# Shaping a nanobody against ribosomal protein bS20

The target is bS20, a protein of the small ribosomal subunit, from Clostridioides. The site is mostly helical, with adjoining loops, and presents aliphatic, aromatic and charged side chains.

Target sequence: MANIKSAKKRISVIEKKTALNRVRKSQIKTAIRRFEDAVAAGNREDAVAKFQYAQKRIYQVASKGTIHKNAAARKVAKLAQKIKRYERLITSLYFLYIITPM

Starting nanobody (VHH) sequence: QWQLVESGGGLVQAGGSLRLSCTASGFTFGPHMTGWYRQTAGNEREWVALILDGRPPRYADSVKGRFTISRDNAKNTVYLQMNSLKPEDTAVYYCTAYRILRSLRVEQYWGQGTPVTVSS

Backbone model:
């Protein structure tokens, strides 16, 4: 009897933690999507702001154990590389190093 | 669909002025690099000016001090004010805008052009 009641409570805690982790992973996906949308819209200041927010959120979620710290570092590194390439692309166009043919 | 429509071209005497307009549909100019090119018969398109938020406008050496690029975000329109026009400025003038895709590829969009003739 005691073992059955303890098992039910443990299952309920696992279900609550699983639901929280799903929300946290979704928040990361949303933050990354909003950054990519800002890049595609060409809004340079918004893209930088969205990158900073996504970086912060990814590390916050990792600090809660939802994703491993190494996975968080890889996600942030990919975003950092993309914002760096985006900024270089803007600079190249401004100085007319790149012209895309029709 | 991104579309650009130029207007304001025509015939003007040397020393005169024209203002070209480029109105966008399907997007807003504000965050995008935009500019003007021109093309004379038998030649490739030549860069004239560009505008980008957060940086100074840039001009080809041949037009510096005579041409001014500007933007009116409320009208979604980019302008080229052309002063002290010379016969060498005779060309078809094209508005252009750059779209940066999520893959970081660049697409360049063009209007159909507006002809400018400067008579001596």
């Amino acid at each position: 009897m005691a073992n059955i009641k303890s098992a039910k409570k443990r299952i309920s805690v696992i279900e609550k933690k699983t639901a929280l982790n799903r929300v946290r992973k979704s928040q990361i996906k949303t933050a990354i999507r909003r950054f990519e949308d800002a890049v595609a819209a060409g809004n340079r200041e918004d893209a930088v702001a969205k990158f900073q927010y996504a970086q912060k959120r990814i590390y916050q979620v990792a600090s809660k154990g939802t994703i491993h710290k190494n996975a968080a570092a890889r996600k942030v590194a990919k975003l950092a590389q993309k914002i760096k390439r985006y900024e270089r692309l803007i600079t190249s166009l401004y100085f007319l190093y790149i012209i895309t043919p029709m | 669909q991104w579309q650009l429509v130029e207007s304001g071209g025509g015939l003007v005497q040397a020393g005169g002025s024209l203002r070209l307009s480029c109105t966008a549909s399907g997007f807003t100019f504000g965050p995008h690099m935009t500019g003007w090119y021109r093309q004379t018969a038998g030649n490739e398109r030549e860069w004239v000016a560009l505008i980008l938020d957060g940086r100074p406008p840039r001009y080809a050496d041949s037009v510096k001090g005579r041409f001014t690029i500007s933007r009116d975000n409320a009208k979604n329109t980019v302008y080229l004010q052309m002063n002290s026009l010379k016969p060498e400025d005779t060309a078809v003038y094209y508005c252009t805008a750059y779209r940066i895709l999520r893959s970081l590829r660049v697409e360049q969009y063009w209007g159909q052009g507006t002809p400018v003739t400067v008579s001596s």

Nothing here is measured: structures and outcomes alike come from a prediction model. Each design is built on the template, the best design so far, and compared with it. Residues are numbered sequentially along each chain, not by an antibody scheme. Substitutions are always in the nanobody, whose binding loops are CDR1, CDR2 and CDR3.

## 1. V106->L

V106 in CDR3 rests against target L89 and L93. What does the extra carbon of V106->L do?

Prediction: Modelled binding is stronger, and this design becomes the template. L106 touches only target L93, and the nanobody shifts. Its M33 trades target Y94 for L96 and Y97, its W47 moves from target L96 to T100, and its H32 leaves target A41. The benefit may come from this reseating.

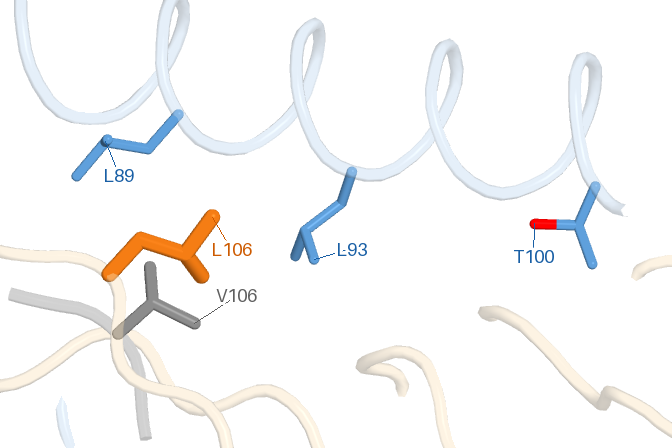
V106->L, with the old side chain gray, the new one orange, and target L89, L93 and T100 blue. Only one of the repeated predictions is pictured each time, with dashes for its possible hydrogen bonds; the discussion ignores those that don't recur across predictions.

## 2. I100->H

I100 in CDR3 sits among target Y86, L89, I90 and L93. How does the ring introduced by I100->H fare there?

Prediction: This is a far poorer predicted binder, and I100 stays. The model cannot place the nanobody reliably. A polar imidazole probably suits this hydrophobic patch badly.

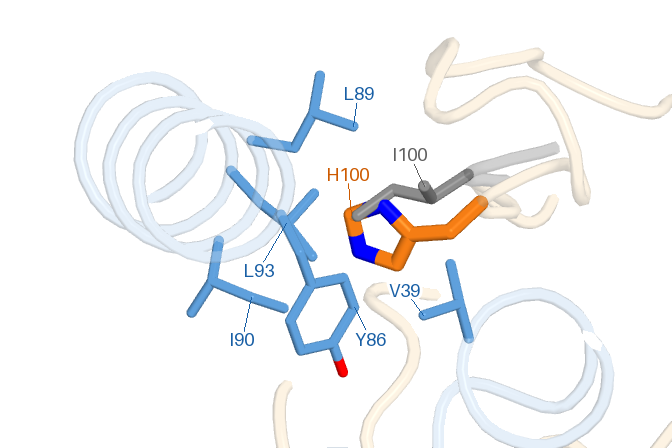
I100->H among target V39, Y86, L89, I90 and L93.

## 3. P56->E

The backbone of P56 in CDR2 hydrogen-bonds to target Y97. What follows when P56->E trades rigidity for a negative charge?

Prediction: The designs are about level by the score, so the template stands. E56 keeps the bond, which apparently does not need proline's side chain.

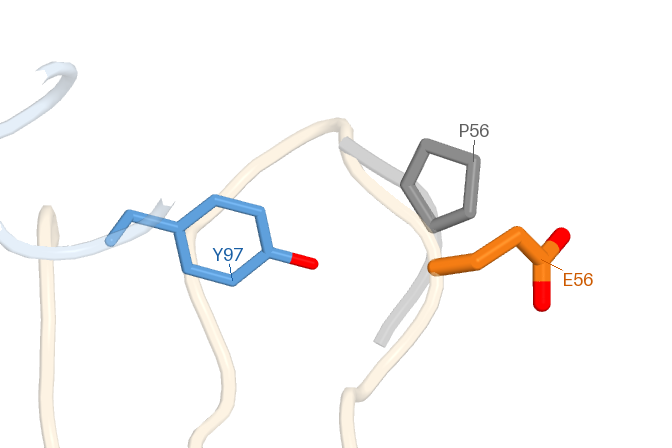
P56->E beside target Y97.

## 4. R102->N

R102 in CDR3 forms a salt bridge with target D37 and leans on target A40. What happens with the short, neutral side chain of R102->N?

Prediction: The substitution is expected to reduce affinity sharply and is dropped. No dependable pose emerges. Asparagine cannot form a salt bridge, a likely cause.

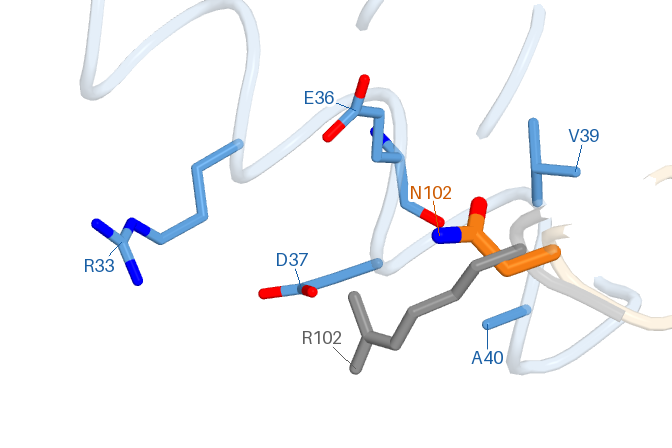
R102->N near target R33, E36, D37 and A40.

## 5. M33->L

M33 in CDR1 lies against target L93, L96 and Y97. Does M33->L, one hydrophobic residue for another, make a difference?

Prediction: It gives a better predicted binder, which becomes the template. L33 keeps target L96 and Y97 but leaves L93, and the nanobody's L50 leaves target Y97. These contacts do not explain the gain; perhaps the less flexible leucine costs less to hold still.

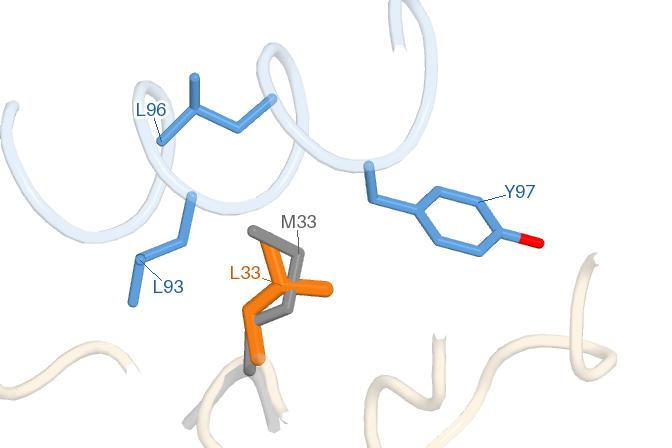
M33->L against target L93, L96 and Y97.

## 6. P31->G

P31 in CDR1 touches target G42. What if P31->G removes the side chain?

Prediction: Computed binding hardly changes, and the template keeps P31. G31 only grazes target G42 and L93, suggesting that the ring's contact contributes little.

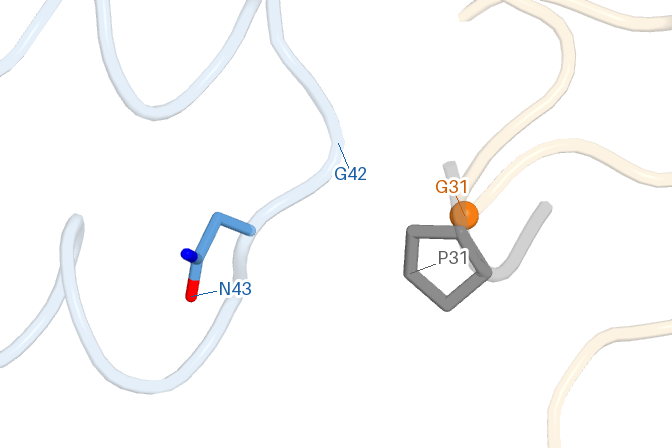
P31->G beside target G42 and N43.

## 7. R58->Y

R58 in CDR2 hydrogen-bonds to the backbone of target Y97 and T100 while lying against that tyrosine. Can R58->Y do the same job?

Prediction: The design is far inferior by the score, and R58 stays. Its placement is too uncertain to show contacts. Plausibly, a rigid phenol cannot reproduce arginine's flexible reach and hydrogen bonding.

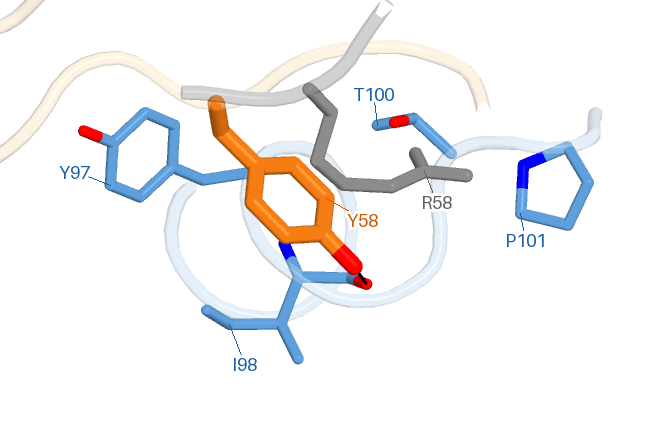
R58->Y near target Y97, I98, T100 and P101.

## 8. T28->Y + L33->V + P56->I

In CDR1, T28 hydrogen-bonds to the backbone of target A41, and L33 touches target L96 and Y97. In CDR2, the P56 backbone bonds to target Y97. What comes of T28->Y + L33->V + P56->I?

Prediction: Modelled binding is much weaker, and none is kept. Y28 and I56 touch and hydrogen-bond to target A41 and Y97 respectively, while V33 trades target L96 for L93. The nanobody's W47 and L50 gain contacts, but its R55 leaves target Y94 and Y97. The shorter valine may disturb packing, though no substitution is isolated.

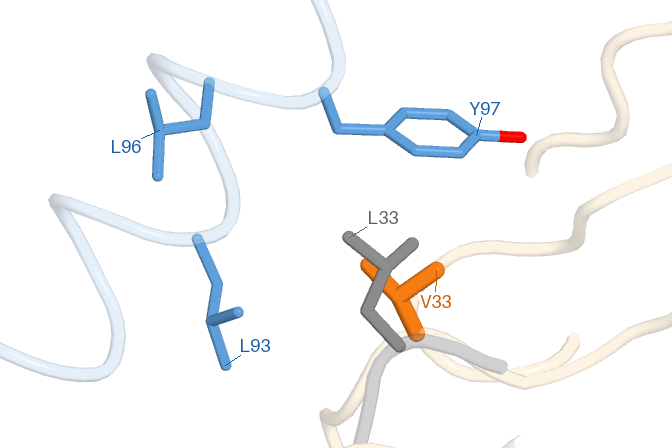
L33->V against target L93, L96 and Y97.

## 9. H32->V

H32 in CDR1 rests on target G42. How does the smaller, nonpolar side chain of H32->V compare?

Prediction: Expected affinity is about the same, and the template is unchanged. V32 makes no lasting contact, so histidine's contact seems dispensable.

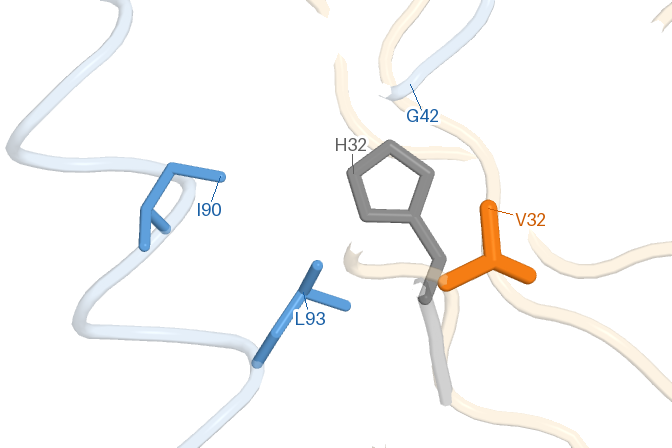
H32->V near target G42, I90 and L93.

## 10. P31->A + R55->F + I100->V

The nanobody's P31 touches target G42, its R55 in CDR2 meets target Y94 and Y97, and its I100 contacts target Y86, L89, I90 and L93. Where does P31->A + R55->F + I100->V land?

Prediction: It roughly ties by the score and is not adopted. A31 forms a backbone hydrogen bond with target G42, F55 keeps both tyrosines, and V100 touches target V39, Y86 and L89. Preserved hydrophobic packing may explain this, although opposing effects could cancel.

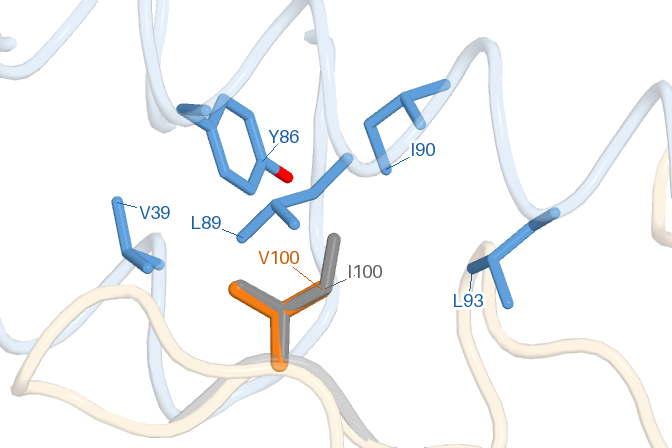
I100->V among target V39, Y86, L89, I90 and L93.

## 11. L50->H

L50 in CDR2 contacts target T100. What does the added polarity of L50->H bring?

Prediction: The result is a comparable predicted binder, and L50 stays. H50 still contacts target T100, a polar loop residue that may accommodate histidine more easily than the hydrophobic patch of design 2.

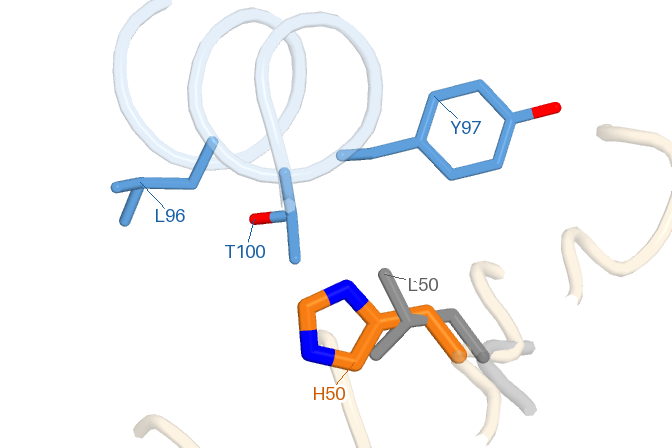
L50->H near target L96, Y97 and T100.

## 12. L52->F + R102->K + L104->Y

L52 in CDR2 touches target Y94 and Y97. In CDR3, R102 pairs with target D37, touches E36 and lies near the like-charged R33, while the nanobody's L104 meets target K82, R85 and Y86, with a backbone hydrogen bond to R85. What is the effect of L52->F + R102->K + L104->Y?

Prediction: Together they are expected to reduce affinity, so the template holds. F52 adds target L93, K102 keeps the salt bridge, and Y104 keeps its neighbours but loses the hydrogen bond. The nanobody's T28 and I100 let go of target A41 and L93 respectively. The bulkier rings may unsettle the fit, but lysine could also contribute.

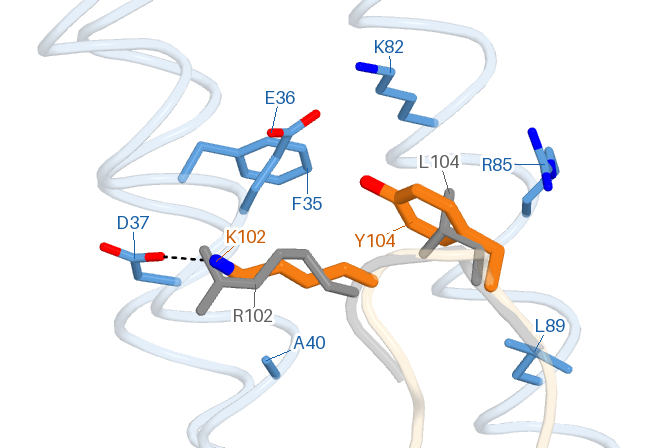
R102->K + L104->Y with target E36, D37, A40, K82 and R85.

## 13. L52->I + R55->N + Y98->N

L52 and R55 in CDR2 both lie against target Y94 and Y97, and Y98 in CDR3 covers target L93 and L96. How does L52->I + R55->N + Y98->N fare?

Prediction: Computed binding is far weaker, and the set is discarded. I52 trades target Y94 for L93, N55 keeps both tyrosines, and N98 loses target L96. Removing an aromatic ring from those leucines is a plausible cause, untested alone.

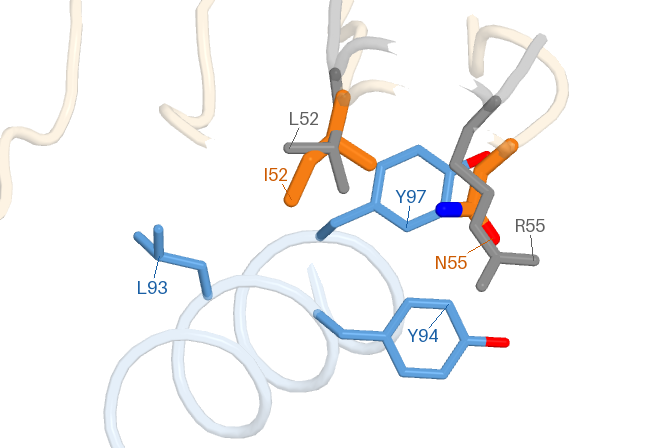
L52->I + R55->N beside target L93, Y94 and Y97.

## 14. R58->T

The nanobody's R58 reaches the target backbone at Y97 and T100. Is the small hydroxyl side chain of R58->T a match for it?

Prediction: This is a much poorer predicted binder, and arginine remains. T58 still touches and bonds to target Y97 but misses T100. The nanobody's L50 also leaves target T100, and its T28 loses the bond to target A41. With design 7, this suggests that arginine's ability to bridge these backbone sites matters.

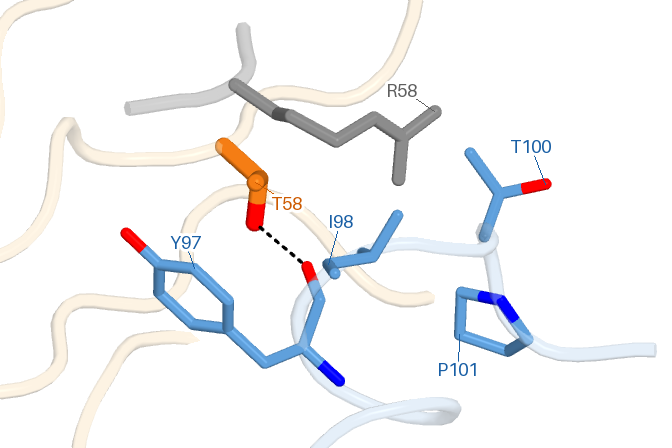
R58->T near target Y97, I98, T100 and P101.

## 15. T28->N

T28 in CDR1 hydrogen-bonds to the backbone of target A41. Does T28->N, an amide for a hydroxyl, alter the outcome?

Prediction: Little changes by the score, and T28 stays. N28 has no persistent contact, so the bond probably adds little.

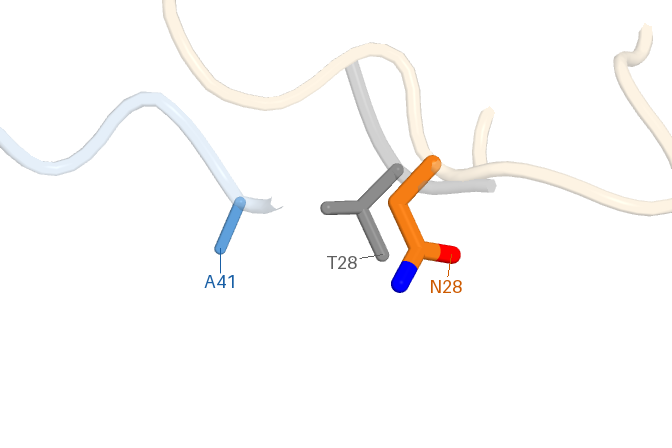
T28->N beside target A41.

## 16. P56->L + R58->N + I100->M

In CDR2, P56 bonds to target Y97, and R58 to target Y97 and T100. In CDR3, I100 nestles against target Y86, L89, I90 and L93. What should we expect of P56->L + R58->N + I100->M?

Prediction: A large drop in affinity is expected, and the template stands. The model finds no trustworthy arrangement. Designs 7 and 14 make the loss of R58 a suspect, without clearing the other substitutions.

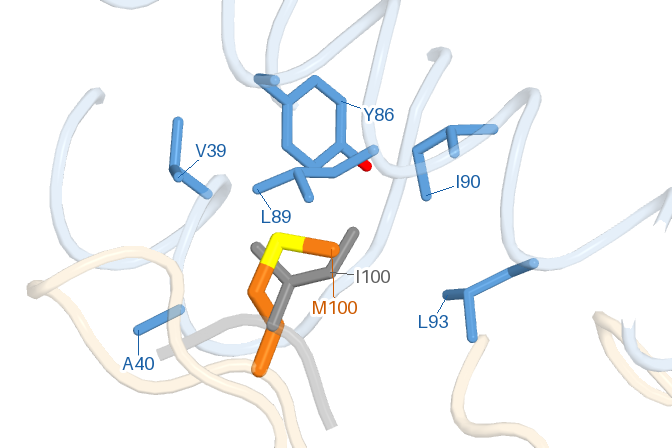
I100->M among target V39, Y86, L89, I90 and L93.

## 17. F29->L

F29 in CDR1 has no stable contact with the target, though such residues can shape a loop. Does F29->L matter?

Prediction: Modelled binding is essentially unchanged, and F29 is retained. L29 also makes no regular contact. The nanobody's T28 loses its bond to target A41, again suggesting that this bond is minor.

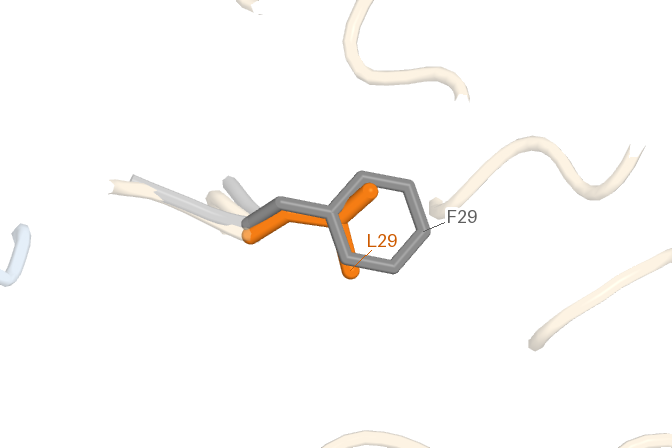
F29->L, with no target residue close enough to draw.

## 18. P31->G + H32->L + R55->L

P31 and H32 in CDR1 both touch target G42, and R55 in CDR2 lies along target Y94 and Y97. What does P31->G + H32->L + R55->L deliver?

Prediction: The combination is expected to enhance affinity and becomes the template. G31 bonds backbone to backbone with target G42, L32 touches target G42 and L93, and L55 keeps both tyrosines. The nanobody's L33 gains target L93, its L50 gains target Y97, and its I100 trades target L93 for V39. Since P31->G alone changes little, the gain may lie in leucine packing, possibly helped by a more flexible loop.

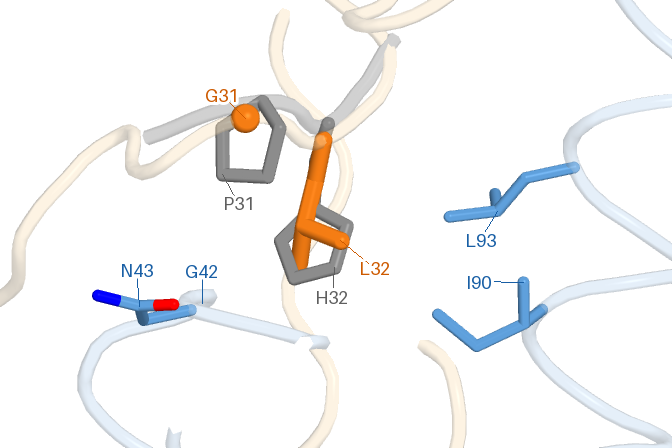
P31->G + H32->L near target G42, N43, I90 and L93.

## 19. L106->V

L106 in CDR3 contacts target L93, which CDR1 now covers too. What does L106->V do in this setting?

Prediction: The design is far inferior by the score, so L106 stays. V106 touches target L89 instead. The nanobody's L33, I100 and R102 lose target L93, V39 and A40 respectively. As in design 1, leucine seems to influence how the whole interface sits.

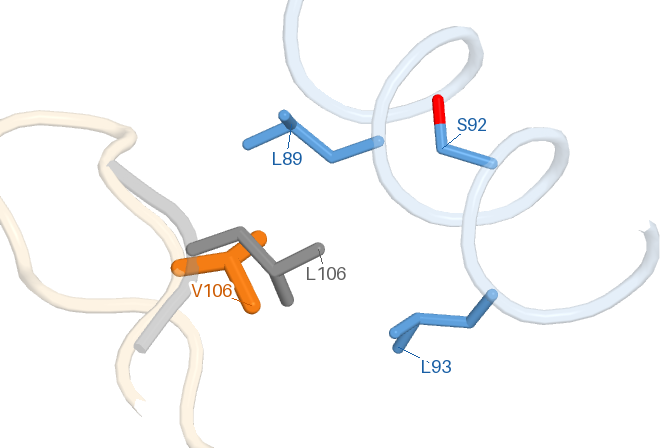
L106->V beside target L89, S92 and L93.

## What this target wants from a binder

Design 18 is the best overall and a far better predicted binder than the start. It carries P31->G + H32->L + M33->L + R55->L + V106->L, and its interface is modelled with confidence.

Final sequence: QWQLVESGGGLVQAGGSLRLSCTASGFTFGGLLTGWYRQTAGNEREWVALILDGLPPRYADSVKGRFTISRDNAKNTVYLQMNSLKPEDTAVYYCTAYRILRSLRLEQYWGQGTPVTVSS

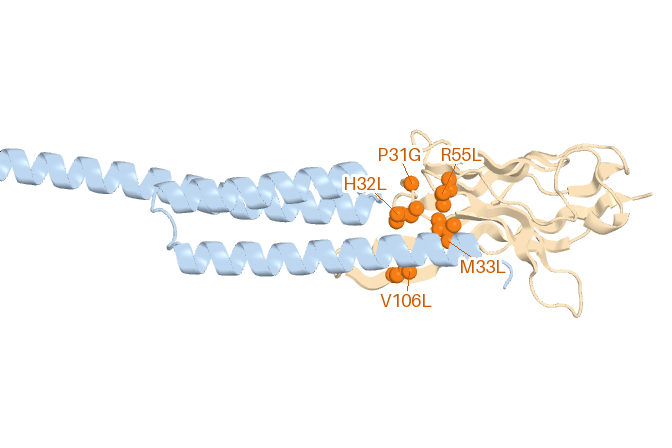
The final complex, with the target pale blue, the nanobody pale orange, and side chains that differ from the start as orange spheres.

The predictions favor hydrophobic cover for the target helix from Y86 to Y97. On the nanobody, leucines at 33 and 106 have the most direct support, along with a branched aliphatic residue at 100. Its L32, L52, L55, Y98 and L104 complete the surface, though their support comes from combined substitutions.

Around this core, the predictions favor arginine at nanobody position 58, reaching the target backbone at Y97 and T100, and a long positive side chain at 102, pairing with target D37. Nanobody positions 28, 29, 31, 32, 50 and 56 each tolerate the single substitution tried. The changes to avoid, by these predictions, are replacing R58, removing the charge at 102, putting a polar ring at 100 and shortening L106 to valine.